The starting design is a helical minibinder of 75 residues that rests mainly on its first and fourth helices against the target, a polymerase beta nucleotidyltransferase domain-containing protein from Rhizobium. All structures and effects described here are a model's predictions, plausible but untested by experiment.

Target sequence: MDTIPTEGFDAAVTLTDHLDHLPDKKRRELARVLQILFFEVEQFRATKLSDREAAGKVLMVLLYGSFARGDWVEDRSSGYRSDYDLLIVVNTKSFAEEHELWEALEERLLQEQISHRIETPVIPIVHCLSDVNDQLARGRPFFTDIARDGIVLYEEPGHPLAQRLRRSAVLLEICDQH

Starting binder sequence: LTRKQRRRVGRYMLKLFSDGLTLEEIEEKARALLLKKFGVEEPKLDLSKEEKLLYLRKRYGALSSDMIKTLLRNN

Folding the sequences together gives this model.
Amino acid sequence: MDTIPTEGFDAAVTLTDHLDHLPDKKRRELARVLQILFFEVEQFRATKLSDREAAGKVLMVLLYGSFARGDWVEDRSSGYRSDYDLLIVVNTKSFAEEHELWEALEERLLQEQISHRIETPVIPIVHCLSDVNDQLARGRPFFTDIARDGIVLYEEPGHPLAQRLRRSAVLLEICDQH
Amino acid sequence: LTRKQRRRVGRYMLKLFSDGLTLEEIEEKARALLLKKFGVEEPKLDLSKEEKLLYLRKRYGALSSDMIKTLLRNN
Repeated sequence: MDTIPTEGFDAAVTLTDHLDHLPDKKRRELARVLQILFFEVEQFRATKLSDREAAGKVLMVLLYGSFARGDWVEDRSSGYRSDYDLLIVVNTKSFAEEHELWEALEERLLQEQISHRIETPVIPIVHCLSDVNDQLARGRPFFTDIARDGIVLYEEPGHPLAQRLRRSAVLLEICDQH
Repeated sequence: LTRKQRRRVGRYMLKLFSDGLTLEEIEEKARALLLKKFGVEEPKLDLSKEEKLLYLRKRYGALSSDMIKTLLRNN
């Protein structure tokens, strides 16, 4: 795998073998997206003086949508192409709402597309853990689709979050039986 | 609208979709954001629901194919 390593971030970036349906190039692009994400997060945290702002962290990153299912489209005649759909789960609502950080991430990802280092557009969505759990418990379609089809790209080591999110399909089935 | 402004509107619409809002609610809040933050009045679209979703994806760049399918199914 030809990744562009960023020292200090390679240990935090983990790719699952559940991506075997993707061509090597797309797996490398997703790895680079994760490296960019964690670089931007660490730069944001390093520049903040508040303990609250410095306590923000990414708990999980999931790929969902057509690239997770394997039915993506790249139609050269129309120019239409599917995007990498990412759910970024963070620890706090205030961190999920740090617009400065998430706009910087989007701008950097756009620069990667313009330079052709990443061919596929990236659409990240950021939610805090408590919101994700609440939406799953309510059976919201966006989150039930992710629970069915999503692939974990990154998971904070030892955090129980992954078990809860991975089990959300069971919770939704129980709720729907009413 | 600049590219950055359109992308911000697109992210907002994506957030509203993930919060479970209907297409009508998303359009209303997006129009309010455009007026309040950027001083722009976007025209009210006289389009079918499917045409609106494709227009919004093209204009603002945020709605994925999966989100469009979900909005058509649930609205």

The binder's first helix pairs arginines with the target's acidic Glu103, Glu106 and Glu107, then runs across a hydrophobic surface formed by Ile123, Ile125 and Phe142. Its fourth helix lies against target Gly65, Arg69 and Tyr80, and its third reaches target Asp83.

The first variant carries Arg57Leu, in the binder's third helix, where the arginine forms a salt bridge with target Asp83. The change is predicted to impair binding. The variant cannot be placed reliably on the target, so any explanation is tentative, but leucine may be a poor neighbour for a carboxylate.

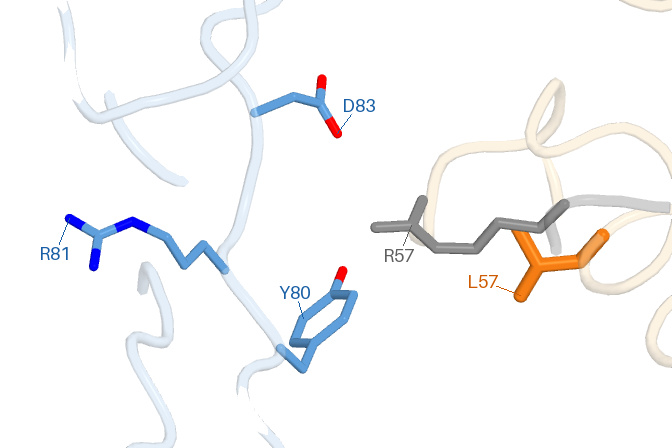
Arg57Leu, with the old side chain in gray, the new one in orange, and target Tyr80, Arg81 and Asp83 in blue. Only one of the repeated predictions is pictured each time, with dashes for its possible hydrogen bonds; a bond that most other predictions lack is treated as absent in the text.

Asp66Asn neutralizes a fourth-helix residue that touches target Gly65 and pairs with Arg69, while lying near the like charge of Asp85. Predicted binding is impaired, and no dependable pose emerges. The salt bridge may be worth more than relief from the nearby repulsion.

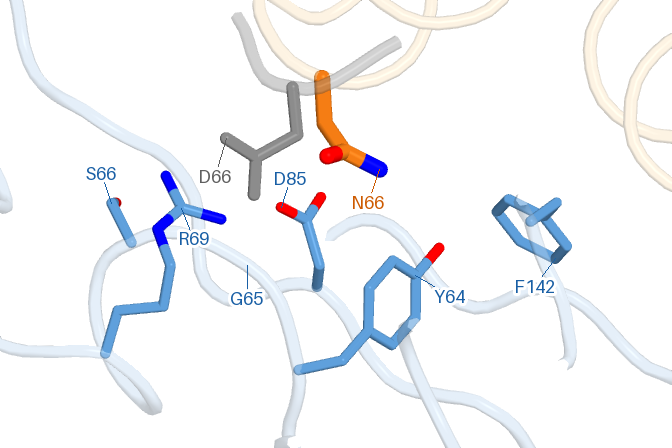
Asp66Asn among target Gly65, Arg69 and Asp85.

In the first helix, Arg11Glu reverses the charge of a side chain that lies against target Glu103 and Glu106 and forms salt bridges with them. This is predicted to impair binding. The new contacts are uncertain, but an acid facing other acids would probably turn attraction into repulsion.

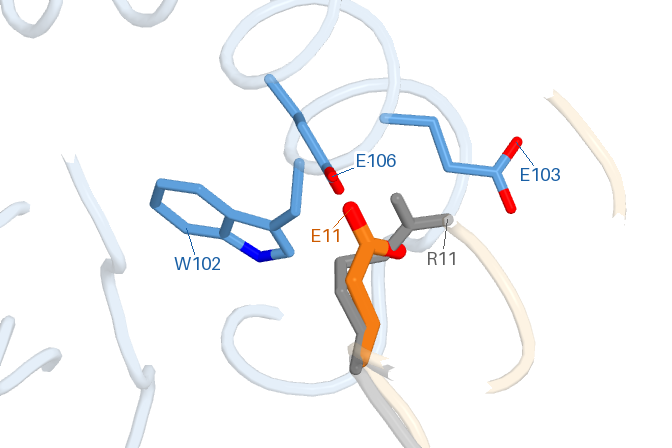
Arg11Glu, laid onto the earlier design's pose, beside target Trp102, Glu103 and Glu106.

Ser18His enlarges a first-helix residue that hydrogen-bonds to target His127 and sits against Phe142. The model predicts impaired binding and finds no convincing placement. An imidazole ring may be too bulky for the space the hydroxyl occupies.

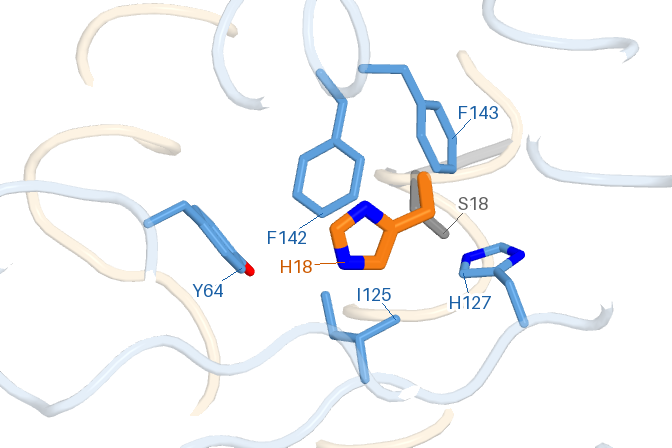
Ser18His, laid onto the earlier design's pose, near target Ile125, His127 and Phe142.

Arg11Asn puts a short, neutral amide in place of the arginine that bridges target Glu103 and Glu106. Binding is predicted to suffer, with the pose left unresolved. Avoiding repulsion is apparently not enough, and the site seems to need arginine's charge or reach.

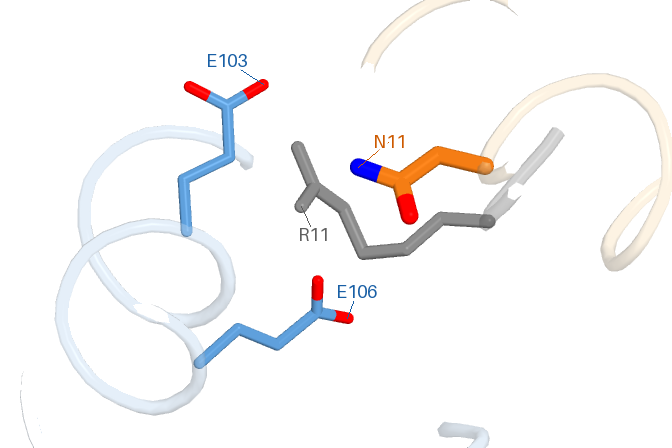
Arg11Asn opposite target Glu103 and Glu106.

With Arg11His, the same target glutamates are offered an imidazole. The prediction is again impaired binding, without a reliable pose. Histidine is shorter than arginine and mostly uncharged at neutral pH, so it probably cannot sustain the salt bridges.

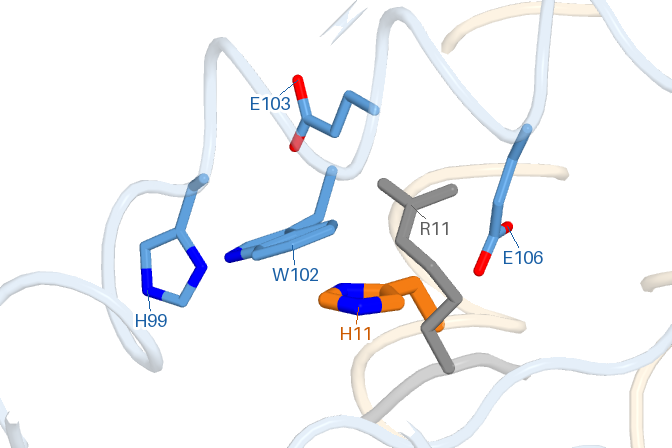
Arg11His with target His99, Trp102, Glu103 and Glu106.

Arg57Ser replaces the binder's partner for target Asp83 with a small polar residue. Predicted binding is about the same, and the starting design remains the best design so far. The serine makes no lasting contact with the target, and binder Asp19 loses a backbone hydrogen bond to target Arg140. The salt bridge thus appears dispensable, which suggests that its loss alone does not explain the leucine result.

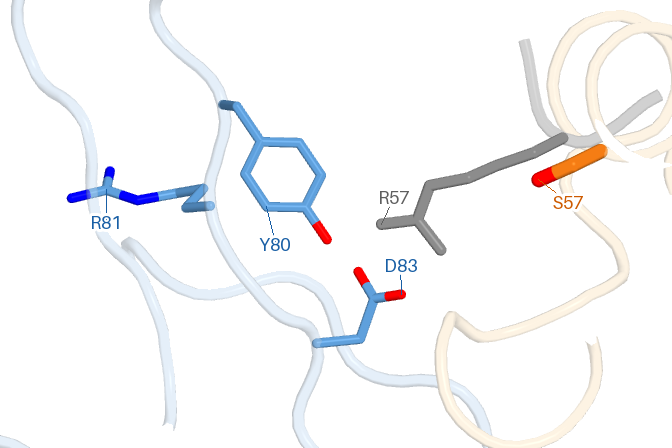
Arg57Ser near target Tyr80, Arg81 and Asp83.

Ser18Gln lengthens the side chain that meets target His127 and Phe142 while keeping it polar. It is predicted to impair binding, and the complex cannot be modelled with confidence. Glutamine and histidine can both form hydrogen bonds, so size is their likelier shared problem.

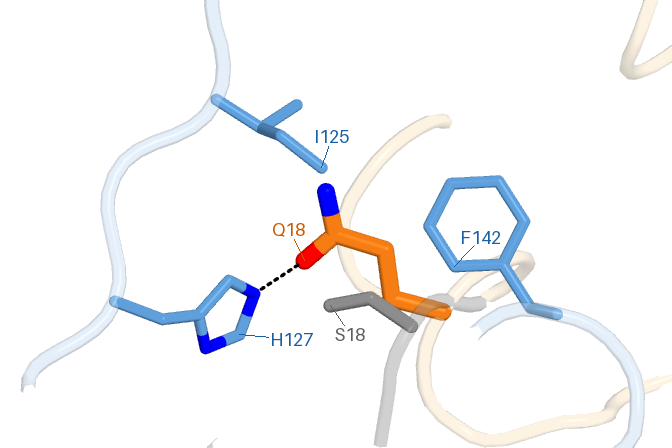
Ser18Gln beside target Ile125, His127 and Phe142.

In the fourth helix, Met67His exchanges a flexible hydrophobic residue resting on target Phe142 for a polar ring. This change is predicted to improve binding and is carried forward. The histidine hydrogen-bonds to target Tyr64, while binder Ser18 gains contact with target Ile125 and binder Ser64 with target Asp83. A directional bond may seat the helix more precisely than methionine does.

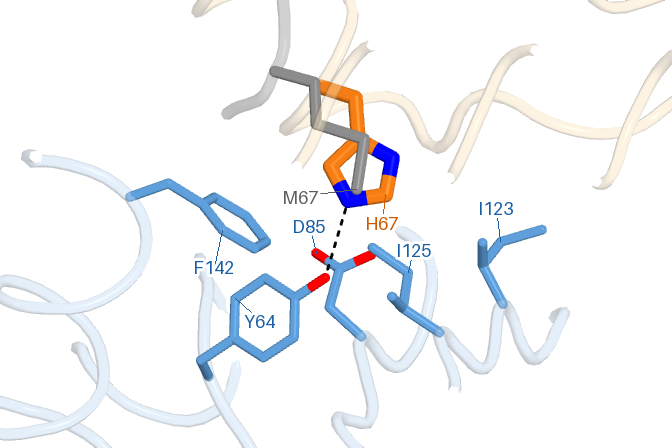
Met67His among target Tyr64, Asp85 and Phe142.

Ser65Thr adds a methyl group to a fourth-helix residue that lies against target Tyr80, hydrogen-bonds to it, and makes a backbone hydrogen bond with target Asp83. Predicted binding improves greatly, making this the best design so far. Threonine keeps the packing and the backbone bond but loses the hydrogen bond to Tyr80. Binder Arg7 also loses contact with target Glu106, and binder Lys69 no longer sits near the like charge of target Arg69. The gain may come from that reduced repulsion, or from a branched side chain fitting more snugly against the ring.

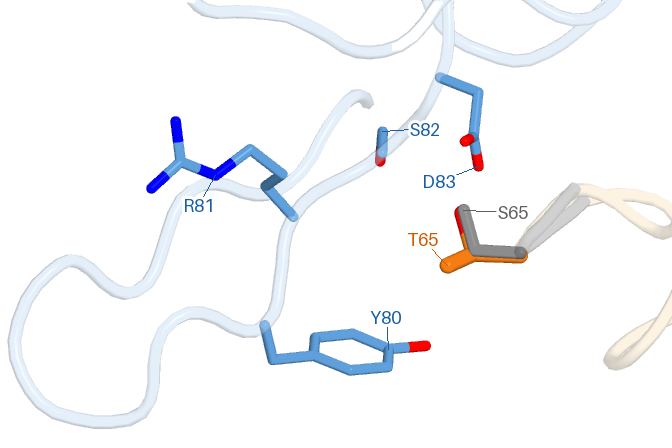
Ser65Thr against the target loop from Tyr80 to Asp83.

Thr65Pro replaces that threonine, with its Tyr80 packing and backbone bond to Asp83, by a cyclic residue. The change is predicted to impair binding, so threonine stays. Proline still touches Tyr80, but the backbone bond is gone, plausibly because proline has no amide hydrogen to donate. Among other shifts, binder Lys69 again approaches target Arg69, and binder Lys4 and Arg8 lose contact with target Glu103 and His99, respectively.

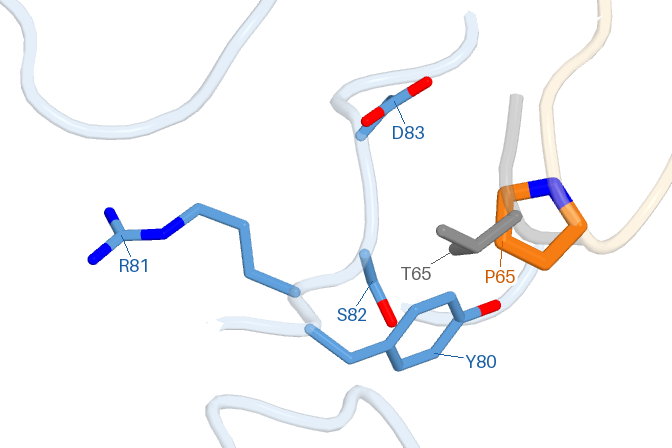
Thr65Pro with target Tyr80, Arg81, Ser82 and Asp83.

Leu54Ile alters a third-helix residue that has no persistent contact with the target. It leaves predicted binding essentially unchanged and is not kept. Isoleucine likewise stays out of the interface, which probably explains the indifference.

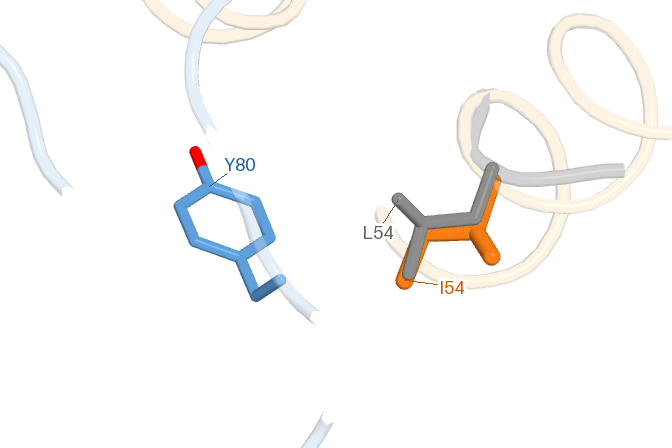
Leu54Ile, shown with target Tyr80.

Leu14Glu introduces an acid where the first helix leans on target Ile123 and Ile125. It is predicted to impair binding severely. The glutamate still touches Ile125 but loses Ile123 and comes close to target Glu106. Repulsion, together with the cost of holding a charge against a hydrophobic surface, is the likely cause.

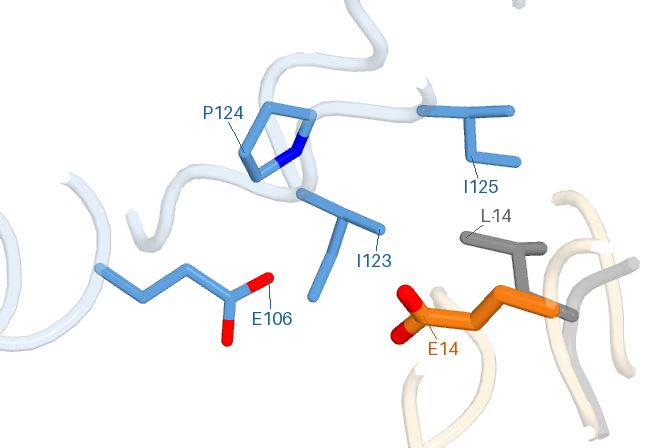
Leu14Glu near target Glu106, Ile123 and Ile125.

Asp66Pro removes the binder aspartate that touches target Gly65 and pairs with Arg69. A large impairment of binding is predicted, with no trustworthy pose. Like asparagine, proline cannot form the salt bridge, and its ring may also distort the local backbone.

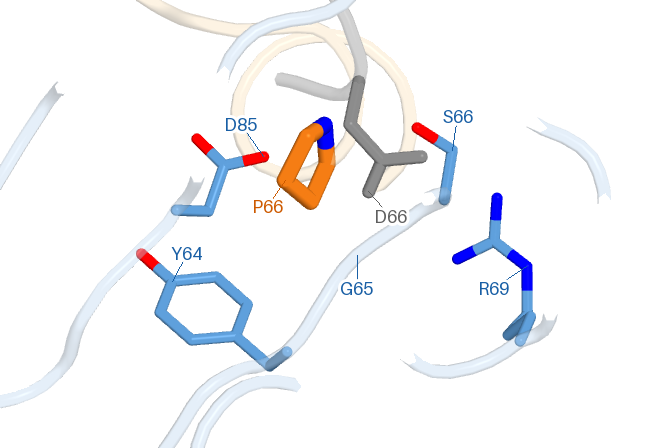
Asp66Pro beside target Gly65, Ser66, Arg69 and Asp85.

Phe17Trp enlarges the first-helix aromatic residue that rests against target Phe142. Predicted binding is strongly impaired. Tryptophan still meets Phe142, while binder Arg3 gains contact with target Leu110 and binder Asp19 comes near the like charge of target Asp131. These contacts do not account for so large a loss, though the bigger ring may fit less well.

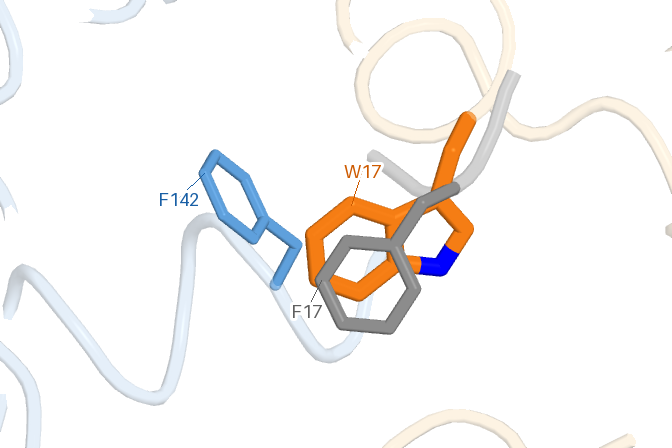
Phe17Trp against target Phe142.

Leu14Asn places a neutral amide at the position where leucine covers target Ile123 and Ile125. The change is predicted to improve binding greatly and is kept. Asparagine touches only Ile125, and binder Asp19 moves near target Asp131, so the contacts leave the gain unexplained. Comparison with glutamate suggests that the site accepts polarity if the side chain is compact and uncharged.

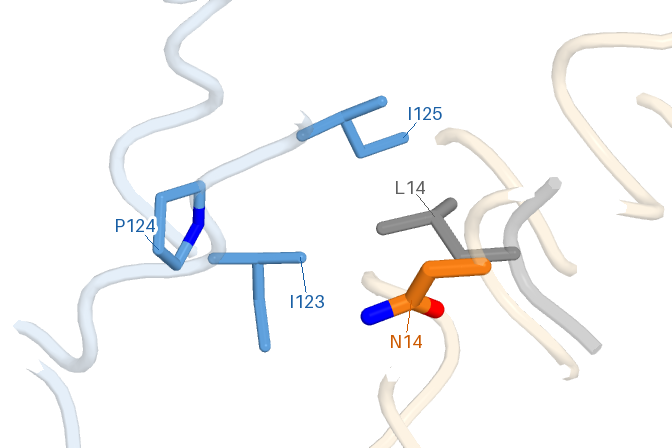
Leu14Asn beside target Ile123, Pro124 and Ile125.

The best design overall combines Leu14Asn, Ser65Thr and Met67His. Its interface is modelled with confidence, and it is predicted to bind far better than the starting design.

Final binder sequence: LTRKQRRRVGRYMNKLFSDGLTLEEIEEKARALLLKKFGVEEPKLDLSKEEKLLYLRKRYGALSTDHIKTLLRNN

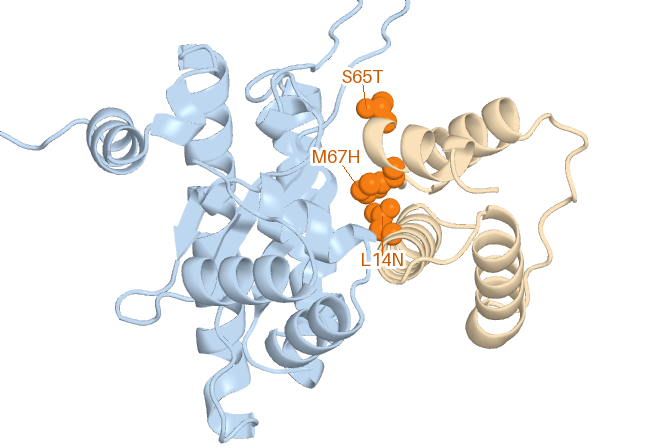
The final complex, with the target in pale blue, the binder in pale orange, and the side chains changed from the start as orange spheres.

For this target, the predictions favor a binder anchored through its first and fourth helices. In the first, they favor arginine at position 11 facing target Glu103 and Glu106, a compact neutral asparagine at 14 against target Ile125, phenylalanine at 17 on target Phe142, and a small serine at 18 bonded to target His127. In the fourth, they favor threonine at 65 along the target's Tyr80 to Asp83 loop, aspartate at 66 paired with target Arg69, and histidine at 67, which in the final design hydrogen-bonds to target Tyr64 and Asp85.

Binder position 54 tolerates isoleucine, and position 57 tolerates serine but not leucine. The predictions argue against giving up the charge at 11 or 66, placing an acid at 11 or 14, adding bulk at 17 or 18, and putting proline at 65 or 66.